Interviewer: Our starting design is a nanobody against a helix-turn-helix transcriptional regulator from Lactobacillaceae, or possibly one domain of it.

The target sequence is: MSETRKLVPWEDLEKNLHLVNKHDDKIIDILTDLMAERINSGISAVKFAKKIGMKSSQLSKIEALDSIPTFATLNRYANGLGHELEIRIV

The nanobody sequence is: EVQLVESGGGVVQPGGSLRLSCAASGFTIKLKLMSWVRQAPGKGPEWVSSIVGRRKHTMYADSVKGRFTISRDNSKNTLYLQMNSLRPEDTALYYCAKDLLRGSNPGRSSQGTLVTVSS

Folding the sequences together gives this model.
């Protein structure tokens, strides 16, 4: 089924995280670190999208950095590169 | 409307240096994936270099590592490529691209800048 994935209204997420710019920065930093690793490894965006079970258009939107990805999205990206993301409550 | 305008190309002898510029408008280059791609006569596009993120990850094709340096000036919204130790095989039309996901195709709004290295 081709699900219509609405652009995530990050404003709703931001409502609870608006107090800390650091969280957005960390999420973006993780994504760009992963993007750099993918590019250095030579895996094309099209091939990588297929590897992680995403449409190329979906990956393109994520990598455009126009919105904050979800943890699930980050983890999916990381898993494609052989990593697992871990969140700890400290 | 996204616009990218390349400049800084020219004719240079082997071993010489050039600095390419790519002025962006219609979006901010800060944090974004920005790339240089080149196309030699009769060949397909070749990825040269990319920069992404706050920590400024820089990435290079093996053929240019150690000789080329990608950088950006967020205040001028401009991407740069410093090319040192130029070789005849670096002769190409150089483009900047907003998004490496195109991989092989420069943006239609970009004309590129010609670099010719001749002995």

How does it sit?

Designer: Numbering sequentially along each chain, without an antibody scheme, the binder's Arg54, Arg55 and His57 face a helix bearing the target's Asp25, Asp29 and Asp33. Binder Leu33, Met59 and Leu100 gather around target Ile39, and binder Lys32 pairs with target Asp66. All structures and binding effects here come from prediction, not measurement.

Interviewer: How does binding shift, if at all, with Val52 to Thr and Gly53 to Asn?

Designer: It shifts sharply downward in the prediction. Binder Val52 rests against target Thr32, which Gly53 just grazes, and the candidate has no reliable placement. Added polarity or bulk may fit poorly here, but the edits can't be separated.

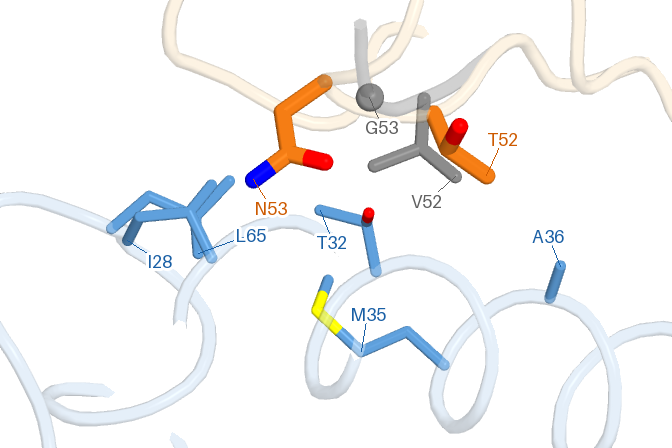
Val52 to Thr and Gly53 to Asn are overlaid on the earlier pose, with old side chains gray, new ones orange, and target Ile28, Thr32, Met35, Ala36 and Leu65 blue. Throughout, dashed lines are the polar contacts of just the one model drawn; the text goes by what most predictions agree on, which may be fewer bonds.

Interviewer: Do Arg54 to Pro and Arg55 to Gly leave binding intact?

Designer: No, they severely impair predicted binding. Binder Arg54 forms salt bridges with target Asp25 and Asp29, and Arg55 with Asp29 and Asp33. No convincing pose remains, plausibly because that acidic stretch loses both positive partners.

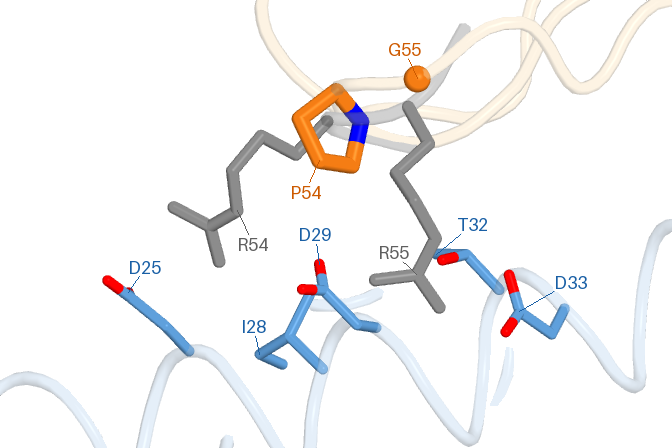
Arg54 to Pro and Arg55 to Gly are overlaid on the earlier pose near target Asp25, Asp29 and Asp33.

Interviewer: Tell me whether Leu101 to Asp affects binding.

Designer: It seems to: predicted binding improves greatly. The leucine lies against target Ala45 and Glu63. Aspartate instead bridges to target Arg38 and touches Ile39, while binder Arg102 gains contact with target Ile39 and Gly42. These gains apparently outweigh the like charge of nearby Glu63. This becomes the parent sequence, the basis for further edits.

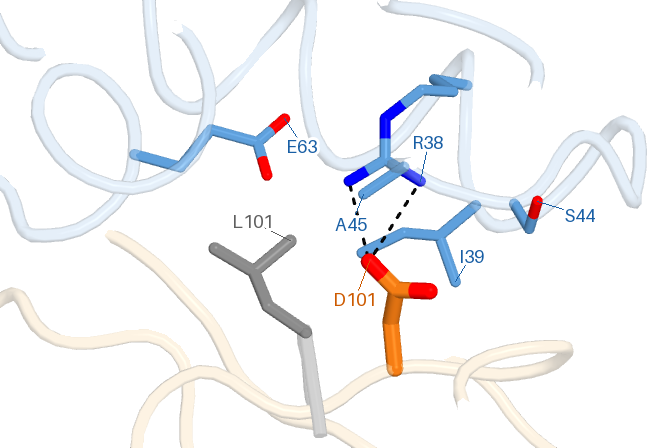
Leu101 to Asp appears near target Arg38, Ile39, Ala45 and Glu63, with the old binder overlaid on the new pose.

Interviewer: What does Arg102 to Pro do to affinity?

Designer: Raises it, as modelled. Proline keeps the contact with target Ile39 but not Gly42. Binder Asp101 leaves Ile39 to settle against target Ala45 and hydrogen-bond to its backbone, so proline may stiffen the loop in a useful shape. The edit carries forward.

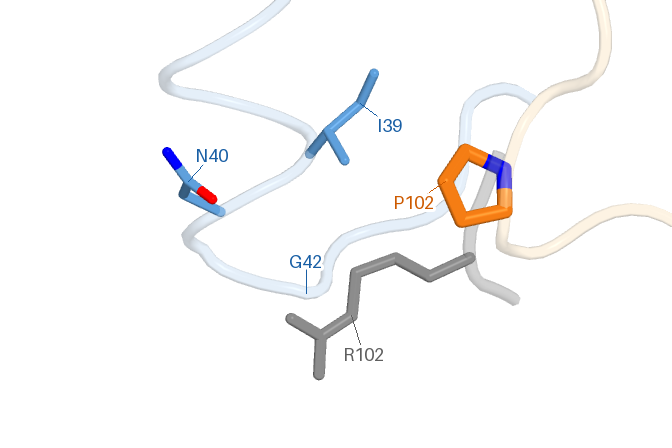
Arg102 to Pro appears beside target Ile39, Asn40 and Gly42.

Interviewer: Is the candidate with Val52 to Thr and Asp99 to Ile a poorer or better binder than the parent sequence?

Designer: A far poorer one, by prediction. Binder Val52 meets target Thr32, and binder Asp99 meets target Ala64, but their replacements yield no trustworthy pose. Thr52 has now featured in two heavy losses, though never alone.

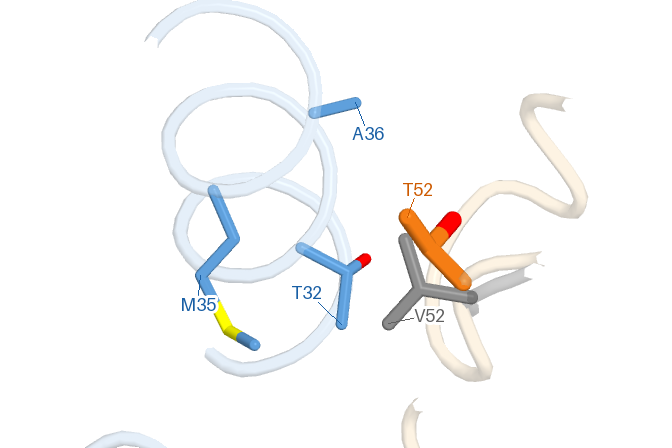
Val52 to Thr is overlaid on the earlier pose near target Thr32, Met35 and Ala36.

Interviewer: Would Arg55 to Lys with Asp101 to Gly make a stronger or weaker candidate?

Designer: Weaker, the prediction suggests. Lysine keeps the salt bridge to target Asp33 but only touches Asp29. Glycine gives up the bridge to target Arg38 and the contacts with Ser44 and Ala45. Either loss could matter.

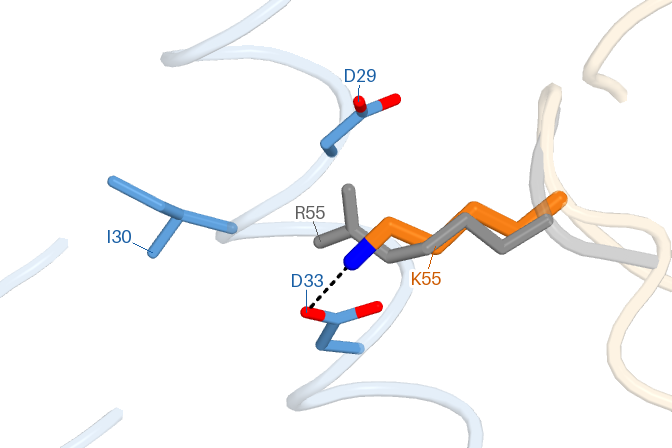
Arg55 to Lys appears beside target Asp29, Ile30 and Asp33.

Interviewer: How does binding shift, if at all, with Arg55 to Tyr?

Designer: Predicted binding shifts downward. Arginine bridges target Asp29 and Asp33, whereas tyrosine merely brushes Asp29. A large neutral ring seems a poor substitute for positive charge.

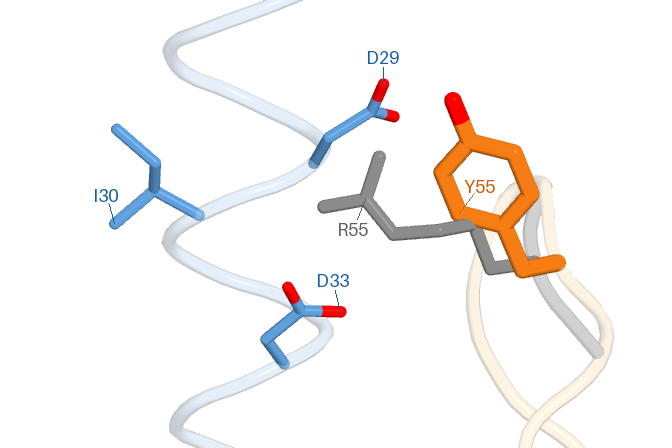
Arg55 to Tyr appears beside target Asp29, Ile30 and Asp33.

Interviewer: Do Leu31 to Ile and Gly103 to Phe leave binding intact?

Designer: Yes, and they are predicted to improve it. Isoleucine nestles against target Ile28 and Leu65, which leucine only skims. Glycine hardly reaches target Ser44, while phenylalanine covers Ile39, Gly42, Ile43 and Ser44. Both may help by burying more surface, and both join the parent sequence.

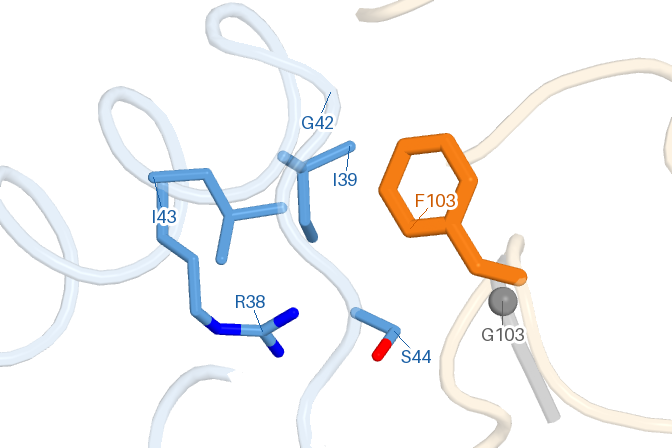
Gly103 to Phe appears beside target Ile39, Gly42, Ile43 and Ser44.

Interviewer: What does Val52 to Tyr do to affinity?

Designer: Lowers it steeply, as computed. Tyrosine reaches beyond target Thr32 to Met35, Ala36 and Ile39, and hydrogen-bonds to the Ala36 backbone. But binder Leu33 loses Met35 and Ile39, and binder Lys32 loses its hydrogen bond to the target's Leu65 backbone. The ring probably crowds out its neighbours.

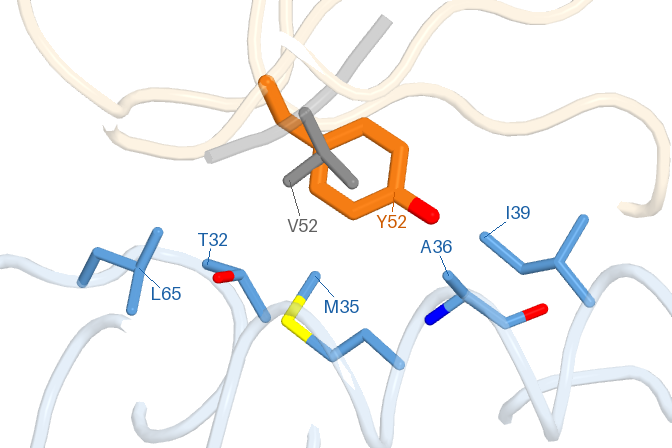
Val52 to Tyr appears beside target Thr32, Met35, Ala36 and Ile39.

Interviewer: Tell me whether Arg54 to Asn affects binding.

Designer: It seems to: modelled binding weakens greatly. The bridges to target Asp25 and Asp29 vanish, and asparagine finds no lasting partner. The binder shifts, and its Lys32 loses hydrogen bonds to the backbone of target Ala64 and Leu65. Arg54 may anchor the whole arrangement.

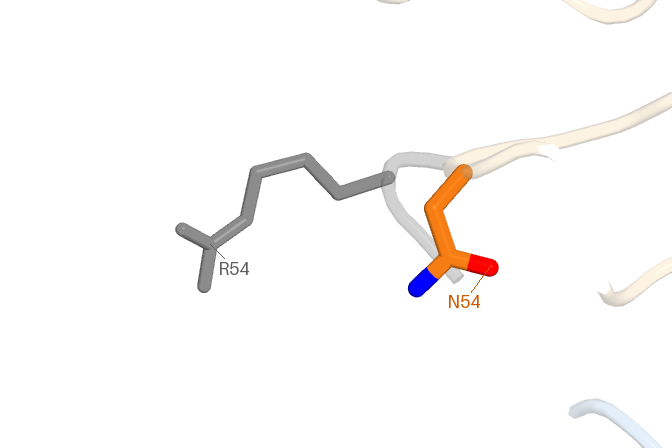
Arg54 to Asn is shown with the old binder overlaid on the new pose and no target residue close enough to draw.

Interviewer: Do His57 to Lys and Met59 to Glu make a poorer or better binder?

Designer: A much poorer one is predicted. Lysine keeps target Ala36 but loses histidine's hydrogen bond to Asp33. Glutamate retains methionine's contacts with target Ala36 and Ile39 and adds Asn40, yet a charge on that largely nonpolar patch may be costly. Neither edit is isolated.

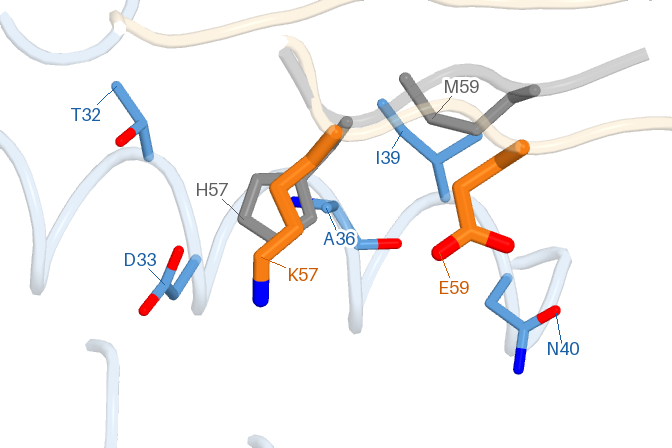
His57 to Lys and Met59 to Glu appear beside target Asp33, Ala36, Ile39 and Asn40.

Interviewer: Would Pro102 to Met with Phe103 to Arg be stronger or weaker?

Designer: Far weaker, by prediction. Proline and phenylalanine both lean on target Ile39, with the ring extending along the adjoining loop, and neither replacement holds a contact. Binder Asp101 also loses target Ala45, suggesting a wider disturbance of the binder's loop.

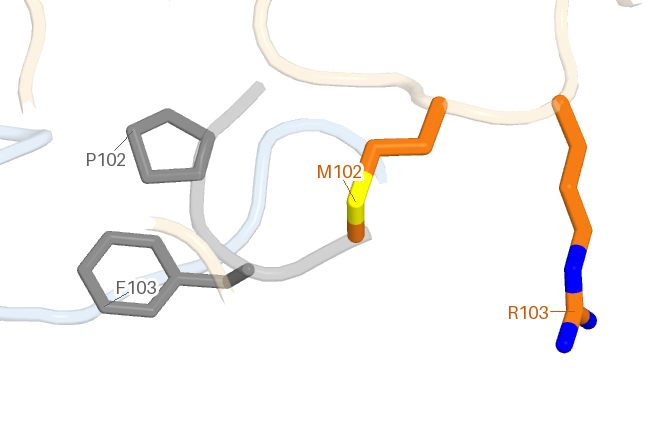
Pro102 to Met and Phe103 to Arg are shown with the old binder overlaid on the new pose and no target residue within drawing range.

Interviewer: How does binding shift, if at all, with His57 to Gln and Met59 to Gly?

Designer: Computed binding shifts downward. Glutamine preserves histidine's contacts, including the hydrogen bond to target Asp33. Glycine loses target Ala36 and Ile39 and only grazes Asn40. That missing packing is a plausible cause, though the edits come together.

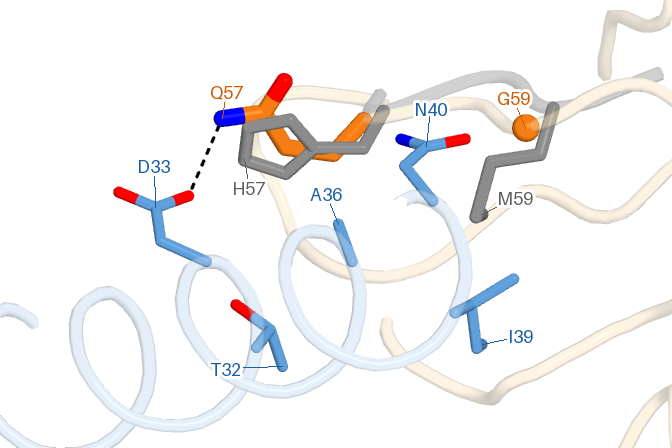
His57 to Gln and Met59 to Gly appear beside target Asp33, Ala36, Ile39 and Asn40.

Interviewer: Do Ile31 to Leu and Arg54 to His leave binding intact?

Designer: No, they badly impair predicted binding. Leucine keeps target Ile28 but loses Leu65. Histidine, usually uncharged, offers a hydrogen bond to target Asp29 in place of salt bridges to Asp25 and Asp29. That fits a need for charge at binder position 54, although leucine may contribute.

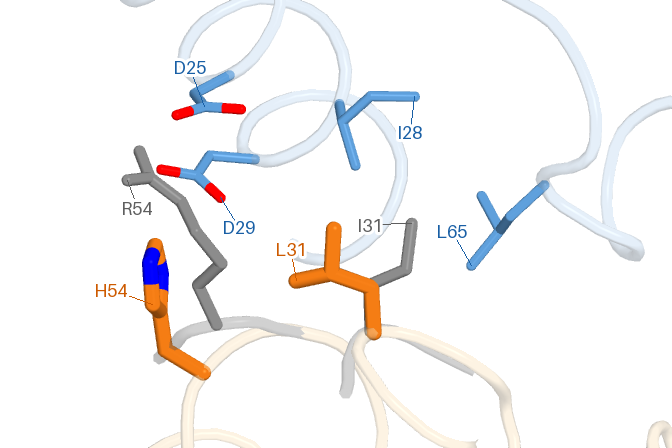
Ile31 to Leu and Arg54 to His appear beside target Asp25, Ile28, Asp29 and Leu65.

Interviewer: What does Ile31 to Thr do to affinity?

Designer: Nothing meaningful; predicted affinity holds steady. Threonine keeps target Ile28 and lets go of Leu65, so that contact seems dispensable. The parent sequence retains isoleucine.

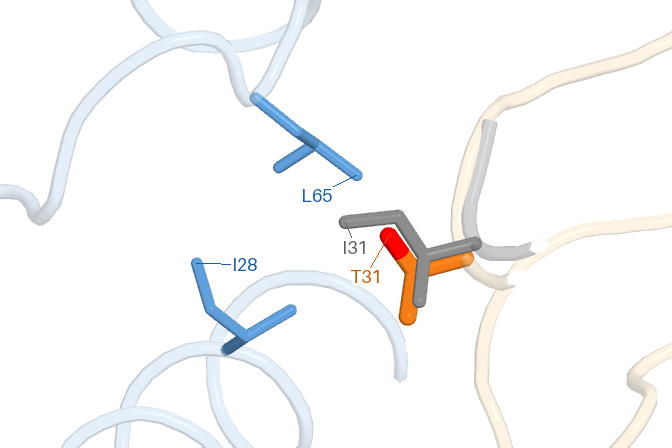
Ile31 to Thr appears beside target Ile28 and Leu65.

Interviewer: Tell me whether Arg54 to Ile affects binding.

Designer: It seems to: expected binding weakens drastically. Isoleucine cannot replace the salt bridges to target Asp25 and Asp29, and no dependable pose emerges. Lost charge and reach are the likely reasons.

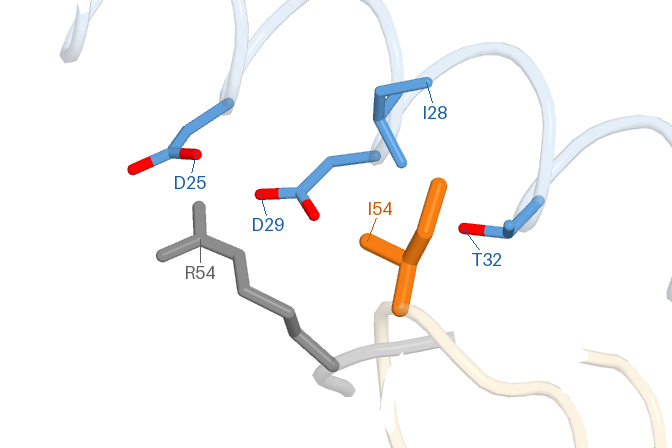
Arg54 to Ile is overlaid on the earlier pose near target Asp25, Ile28, Asp29 and Thr32.

Interviewer: Is the Pro102 to Leu candidate a poorer or better binder than the parent sequence?

Designer: Far poorer, as modelled. Leucine fails to keep proline's contact with target Ile39, and binder Asp101 loses its bridge to target Arg38. Since leucine is also nonpolar, proline's contribution probably lies in shaping the backbone.

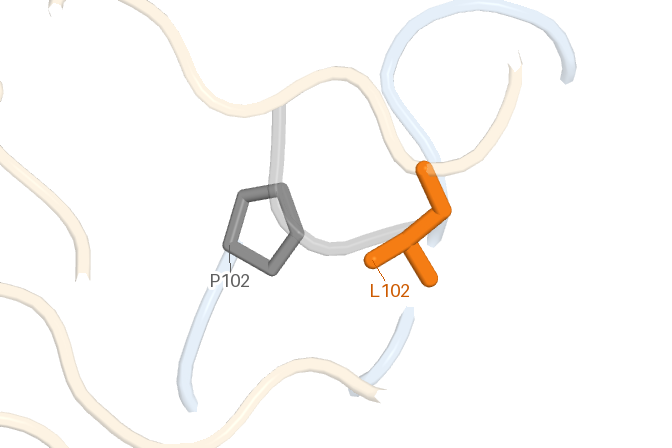
Pro102 to Leu is shown with the old binder overlaid on the new pose and no target residue near enough to draw.

Interviewer: Would Arg55 to His with Pro102 to Asp be stronger or weaker?

Designer: Much weaker, the prediction suggests. Histidine trades the bridges to target Asp29 and Asp33 for a hydrogen bond to Asp29, and aspartate loses proline's hold on target Ile39. The pose moves, and binder Phe103 leaves target Ile39 and Gly42. Charge pairing and loop shape may both suffer.

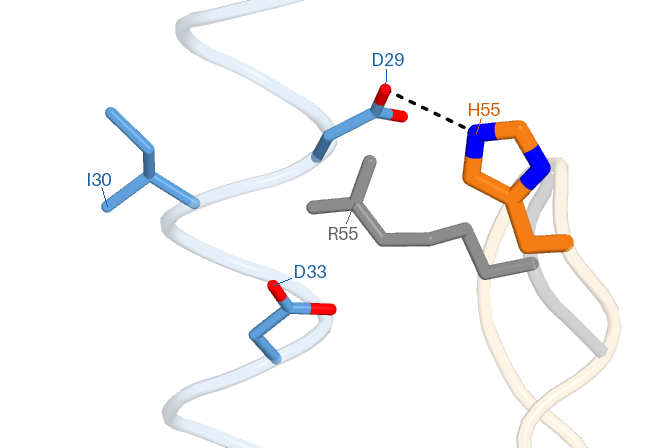
Arg55 to His appears beside target Asp29, Ile30 and Asp33.

Interviewer: Which design comes out best overall?

Designer: The one carrying Leu31 to Ile, Leu101 to Asp, Arg102 to Pro and Gly103 to Phe. It is predicted to bind far better than the start, with a confidently modelled interface.

Its sequence is: EVQLVESGGGVVQPGGSLRLSCAASGFTIKIKLMSWVRQAPGKGPEWVSSIVGRRKHTMYADSVKGRFTISRDNSKNTLYLQMNSLRPEDTALYYCAKDLDPFSNPGRSSQGTLVTVSS

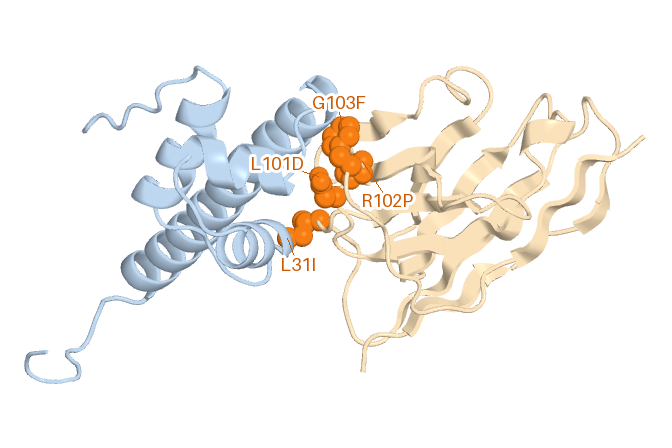
The whole final complex shows the target in pale blue and the binder in pale orange, with side chains that differ from the start as orange spheres.

Interviewer: So what does this target want from a binder?

Designer: The predictions favor arginines at binder positions 54 and 55, facing target Asp25, Asp29 and Asp33, with 54 especially sensitive. In the binder's third loop they favor Asp101 opposite target Arg38, Pro102, apparently for shape, and Phe103 over target Ile39 through Ser44, though its gain comes paired with Ile31. Position 31 accepts isoleucine or threonine.

They also favor keeping the binder's compact Val52, a hydrogen-bond partner for target Asp33 at 57, and nonpolar Met59 against target Ala36 and Ile39. Binder Lys32 and Leu33 contribute contacts but are never varied. The changes to avoid are neutralizing either arginine, putting bulk at 52, replacing Pro102 and, less certainly, making 52 polar or 59 charged or tiny. Extra contacts seem to help little when they displace those that already fit.